# Design review: a minibinder against a Vibrio acyltransferase

The target was an acyltransferase from Vibrio, or possibly one domain of it.

Target sequence: MSKIKHLSELPHRILVVLSQIFPNNATGCKLRGFVYKYKLKSAGKNLQIATGVIIDNPKNLIVGDNVYIGHNSWINAIGEGIEFGDEVMLGPSVHIVSNNHGYDYERKSSRFAPGCSKKICIGSGVWVGSGAFIGNGVQVGVGSTIGANSTVVKSLPEACVAVGSPAKVIKHHEK

The starting design was a helical minibinder of 67 residues: RVSLEEMRRMSREEVQALFRELLQAYVERGEMSEPLAREFVEILAEVFDDFGPEAVYLFYEVLRRHS

The site lay on the target's N-terminal helices and adjoining loops. Hydrophobic residues, including L15, L18, F22, L31 and F34, were bordered by T27, K30, K37 and Y38, and the binder faced them mainly with helices 3 and 4.

Nothing here was synthesized or tested; all structures and binding effects were computed. Each trial was built on and compared with the baseline, the best design up to that point.

## 1. E39Q, I43K and F51V

Together, E39Q, I43K and F51V were predicted to disfavor binding. In the baseline, E39 formed a salt bridge with target K37, I43 lay against target K30 and L31, and F51 covered target F22, P23 and T27. The variant had no reliable pose. Losing an acid, placing a lysine beside K30 and shrinking an aromatic group could each have contributed.

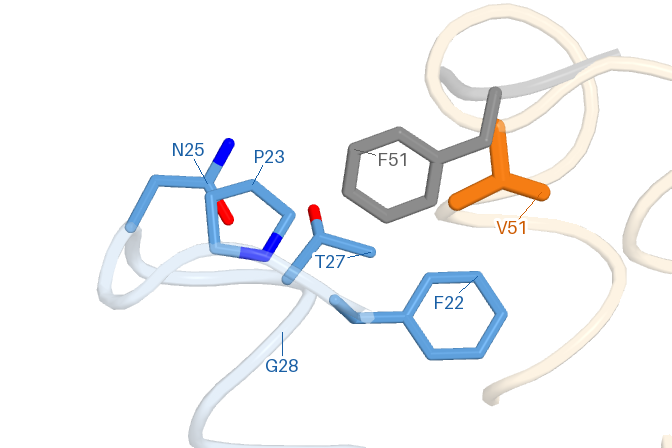
F51V, with the variant laid onto the earlier pose near target F22, P23 and T27; old side chains are gray, new ones orange and target residues blue. Here and below, any dashes link polar atoms that lie close in one sampled model; the discussion ignores those that don't recur across predictions.

## 2. A55I

When A55I was introduced, the modelled complex was weaker. The alanine on helix 4 had touched target F22, whereas the isoleucine variant could not be placed with confidence. There may have been too little room for a branched side chain.

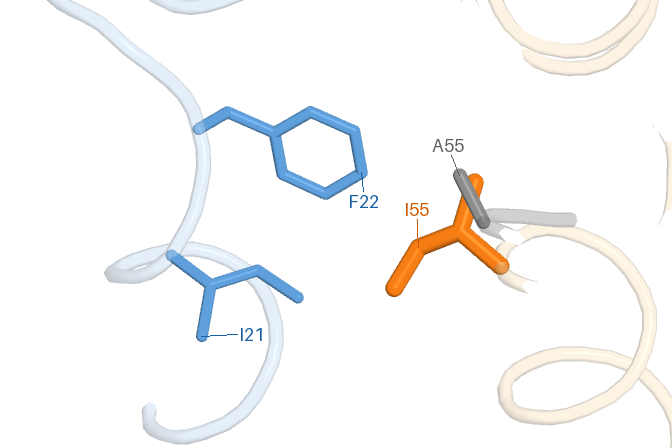
A55I beside target I21 and F22.

## 3. L36I and F40Y

Helix 3 received L36I and F40Y, and the predicted outcome was a decline in binding. Both original residues had rested on target F34, and the variant's position was uncertain. Either branching near the backbone or a hydroxyl at a hydrophobic contact might have been responsible.

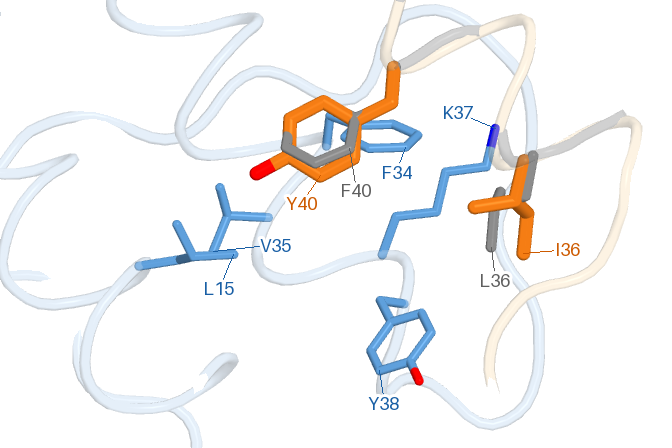
F40Y and L36I near target F34, K37 and Y38.

## 4. F40W

With F40W, binding dropped, per the model. The original ring had met target F34, and no dependable arrangement emerged with tryptophan. The larger indole probably fitted this space less well.

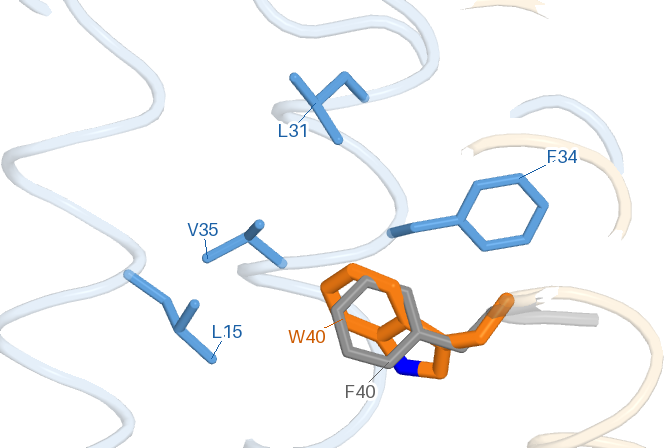
F40W among target L15, L31, F34 and V35.

## 5. M32Q, E46I and D50N

The computed consequence of M32Q, E46I and D50N was weakened binding. The binder's loop residue M32 had touched target Y38, E46 had paired with target K30, and D50 had hydrogen-bonded to target T27. The variant lacked a convincing pose. Removing two acids near a lysine was a plausible cost, but it could not be separated from the methionine's loss.

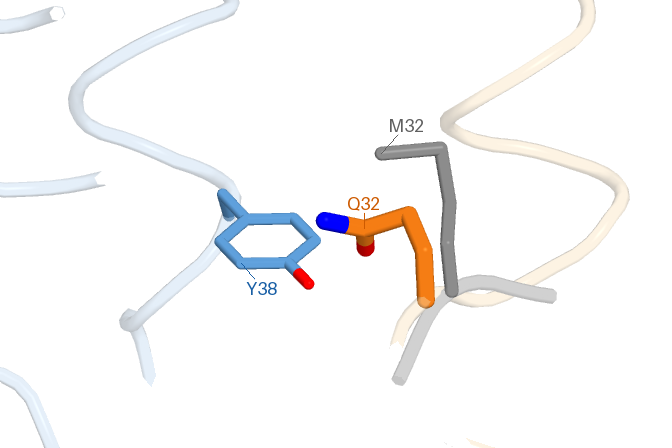
M32Q near target Y38, with the variant laid onto the earlier pose.

## 6. V47I

V47I lowered the predicted affinity. The valine had nestled against target F22 and L31, and adding just one carbon left the binding mode unresolved. This suggested a tight limit on size.

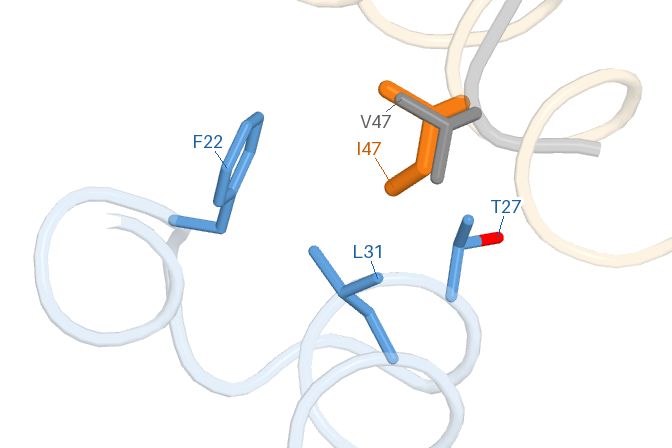
V47I beside target F22, T27 and L31.

## 7. V62Y

V62Y, within helix 4, was predicted to disfavor binding. Valine had contacted target I14 and L15, while the tyrosine variant had no trustworthy placement. A long ring with a polar tip may have been hard to accommodate against these aliphatic residues.

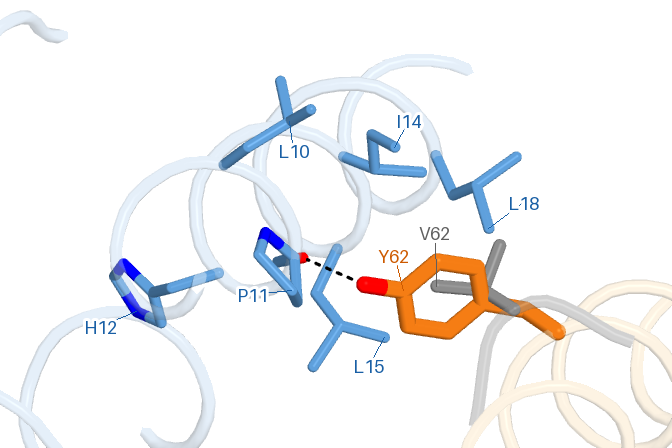
V62Y near target P11, I14, L15 and L18.

## 8. R64D

When R64D was introduced, the modelled complex was tighter. Neither residue touched the target consistently, so contacts did not explain the gain. A more negative binder may have suited the lysine-bearing site, or the effect may have arisen within the binder itself. R64D entered the baseline.

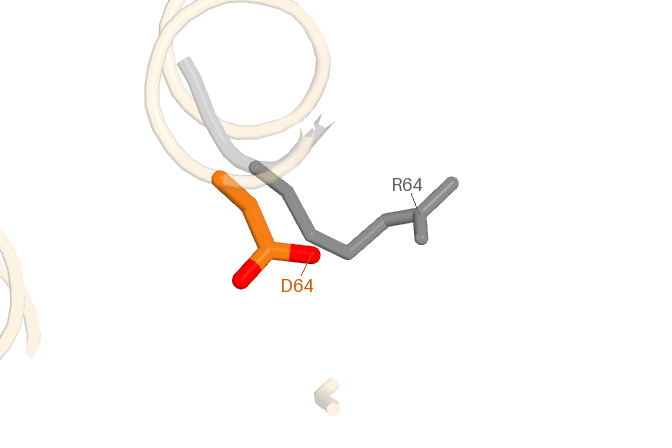
R64D, with no target residue close enough to be drawn.

## 9. R38E and H66F

The binder received R38E and H66F, and the predicted outcome was an improvement. Position 38 had no persistent target contact before or after. H66 had touched only target P11 in this baseline, whereas F66 reached L10, P11 and I14.

Phenylalanine plausibly suited that nonpolar patch better, although the charge reversal could also have helped. Both substitutions were carried forward.

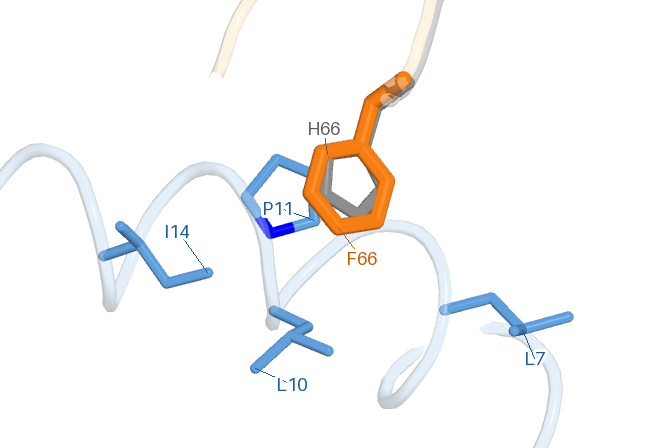
H66F near target L7, L10, P11 and I14.

## 10. L36D

With L36D, binding rose sharply, per the model. Leucine had only leaned on target F34. Aspartate kept that contact and added a salt bridge to target K37 and a hydrogen bond to target Y38, so the position appeared to be a polar rim where a carboxylate could find partners.

Elsewhere, binder M32 reached F34, I43 gained contact with K30, and E39 hydrogen-bonded to the backbone of target N46. Binder V47 lost touch with L31, and F66 with I14. L36D joined the baseline.

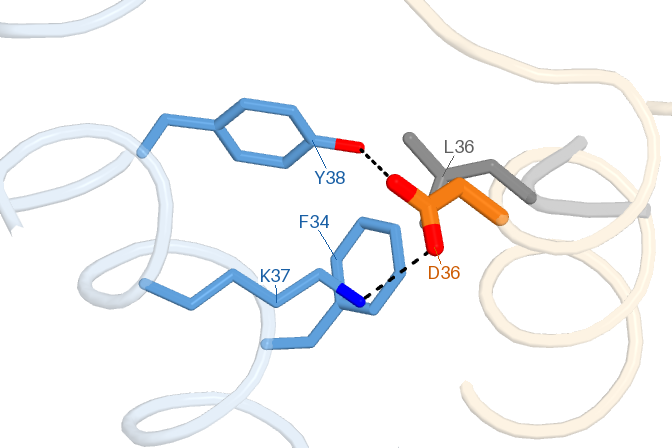
L36D beside target F34, K37 and Y38.

## 11. D36F, F51Q and F66R

The computed consequence of D36F, F51Q and F66R was greatly weakened binding. F36 touched target H6, L7, L15, F34 and Y38 but gave up the aspartate's salt bridge and hydrogen bond. Q51 hydrogen-bonded to target T27 while abandoning F22 and P23, and R66 only grazed the patch around L10 and P11.

Binder E31 and M32 made new contacts near the target's N-terminus, and E39 lost its bond to N46, suggesting a shifted pose. The new contacts apparently did not make up for those lost, though no single substitution could be blamed.

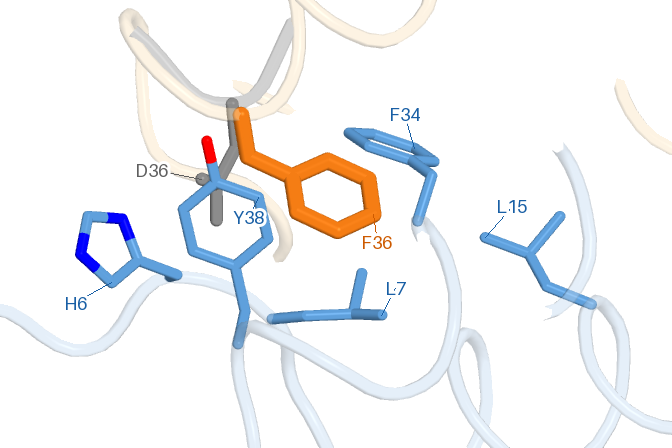
D36F near target H6, L7, L15, F34 and Y38, with the old binder laid onto the new pose.

## 12. E46D, L58M and F59L

E46D, L58M and F59L together raised the predicted affinity. D46 stayed against target T27 but lost the salt bridge to K30. Position 58 moved its contact from target L18 to I21. L59 retained target L18 and L31 while releasing L15 and F22, and binder F51 additionally reached target N25.

The lost contacts made the gain hard to explain, although a smaller residue at 59 may have let the helices settle better. All three substitutions were kept.

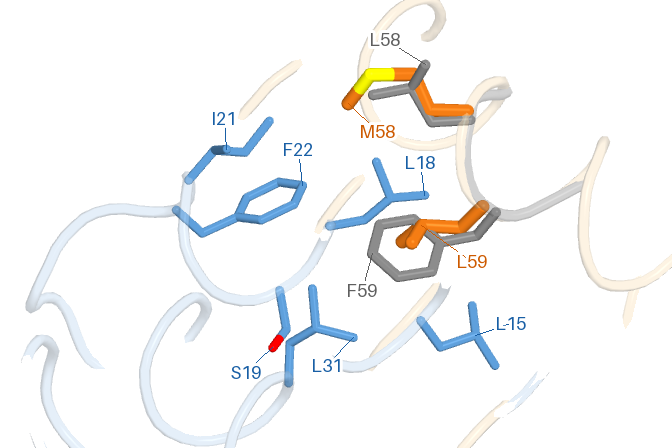
F59L and L58M near target L18, I21, F22 and L31.

## 13. I43F, L59F and F66Y

Combining I43F, L59F and F66Y was predicted to strongly disfavor binding. I43 had lain across target K30, L31 and F34, L59 against L18 and L31, and F66 against L10 and P11. No credible pose remained. Two added rings near L31 may have crowded the interface, and the hydroxyl at 66 may have been a further cost.

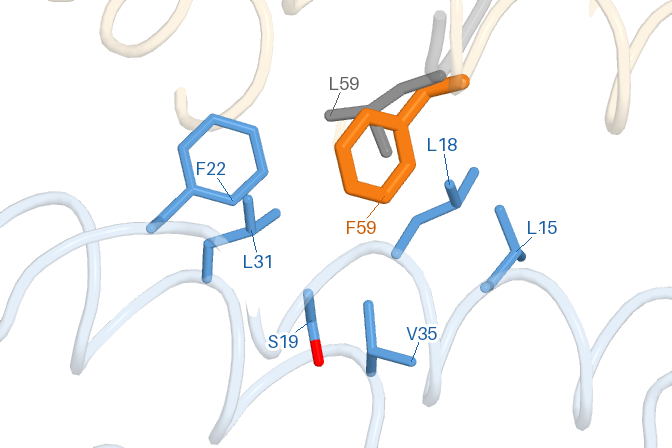
L59F among target L15, L18, F22 and L31.

## 14. V47F

When V47F was introduced, the modelled complex was much weaker. The ring kept valine's contacts with target F22 and T27 and added L31, while binder F66 regained I14. However, binder F51 and A55 both lost F22, and binder Y26 lost target L7. The bulkier residue seemed to push its neighbors off the target, consistent with the size limit suggested by V47I.

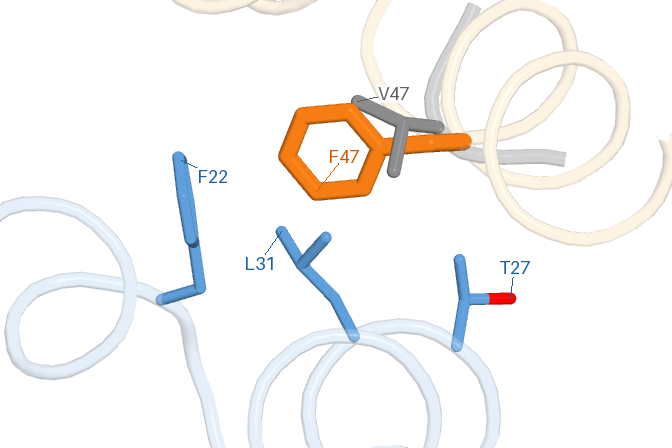
V47F beside target F22, T27 and L31.

## 15. F40N and L59F

The binder received F40N and L59F, and the predicted outcome was a steep decline. N40 still touched target F34, and F59 extended beyond L18 and L31 to L15, S19 and F22. Binder L44, V47 and D50 also gained contacts, but M32 and D36 lost F34, and D36 lost its hydrogen bond to Y38.

Either a small polar residue at 40 or renewed bulk at 59 could have unsettled the rim around target F34.

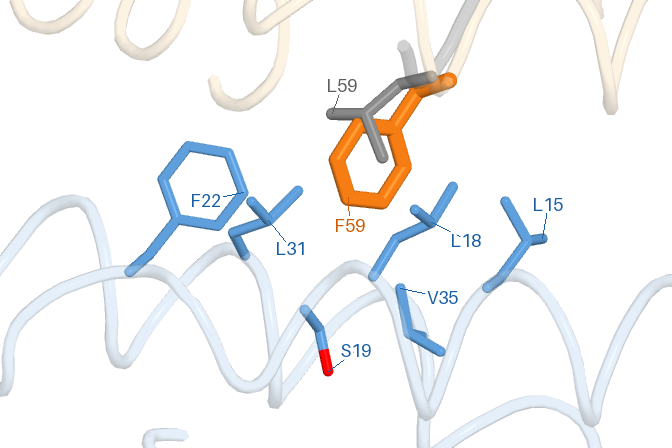
L59F near target L15, L18, S19, F22 and L31.

## What the predictions favored

The best design came from trial 12 and carried L36D, R38E, E46D, L58M, F59L, R64D and H66F. It was predicted to bind far better than the start, with a confidently modelled interface.

Final sequence: RVSLEEMRRMSREEVQALFRELLQAYVERGEMSEPDAEEFVEILADVFDDFGPEAVYMLYEVLDRFS

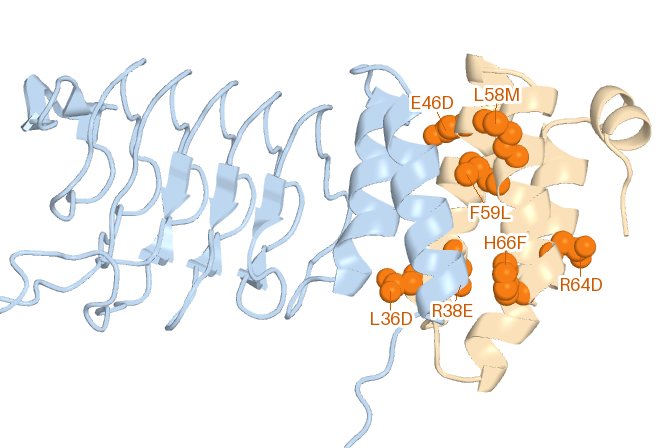
The final complex, with the target pale blue, the binder pale orange and side chains that differ from the start as orange spheres.

The predictions favored a closely fitted hydrophobic center with an acidic rim. The clearest gain came from aspartate at binder position 36, paired with target K37 and Y38. E39 also engaged K37, and D46 and D50 lay against T27. Acids at 38 and 64 appeared in improved designs without steady target contacts.

In the center, the favored binder had F40 against target F34, I43 across K30, L31 and F34, and small V47 and A55 alongside F51 around F22. Along helix 4, M58 met I21, L59 met L18 and L31, V62 met P11, I14 and L15, and F66 covered L10 and P11. The preferences at 38, 39, 43, 46, 50, 51, 58, 59 and 66 rested only on combined substitutions and were less certain.

The main thing to avoid was extra bulk at 40, 47, 55 and 62, where every enlargement tried alone lowered predicted binding. Restoring phenylalanine at 59 or giving up the acid at 36 also accompanied large predicted losses. On this target, a side chain that touched more residues did not necessarily make a better design.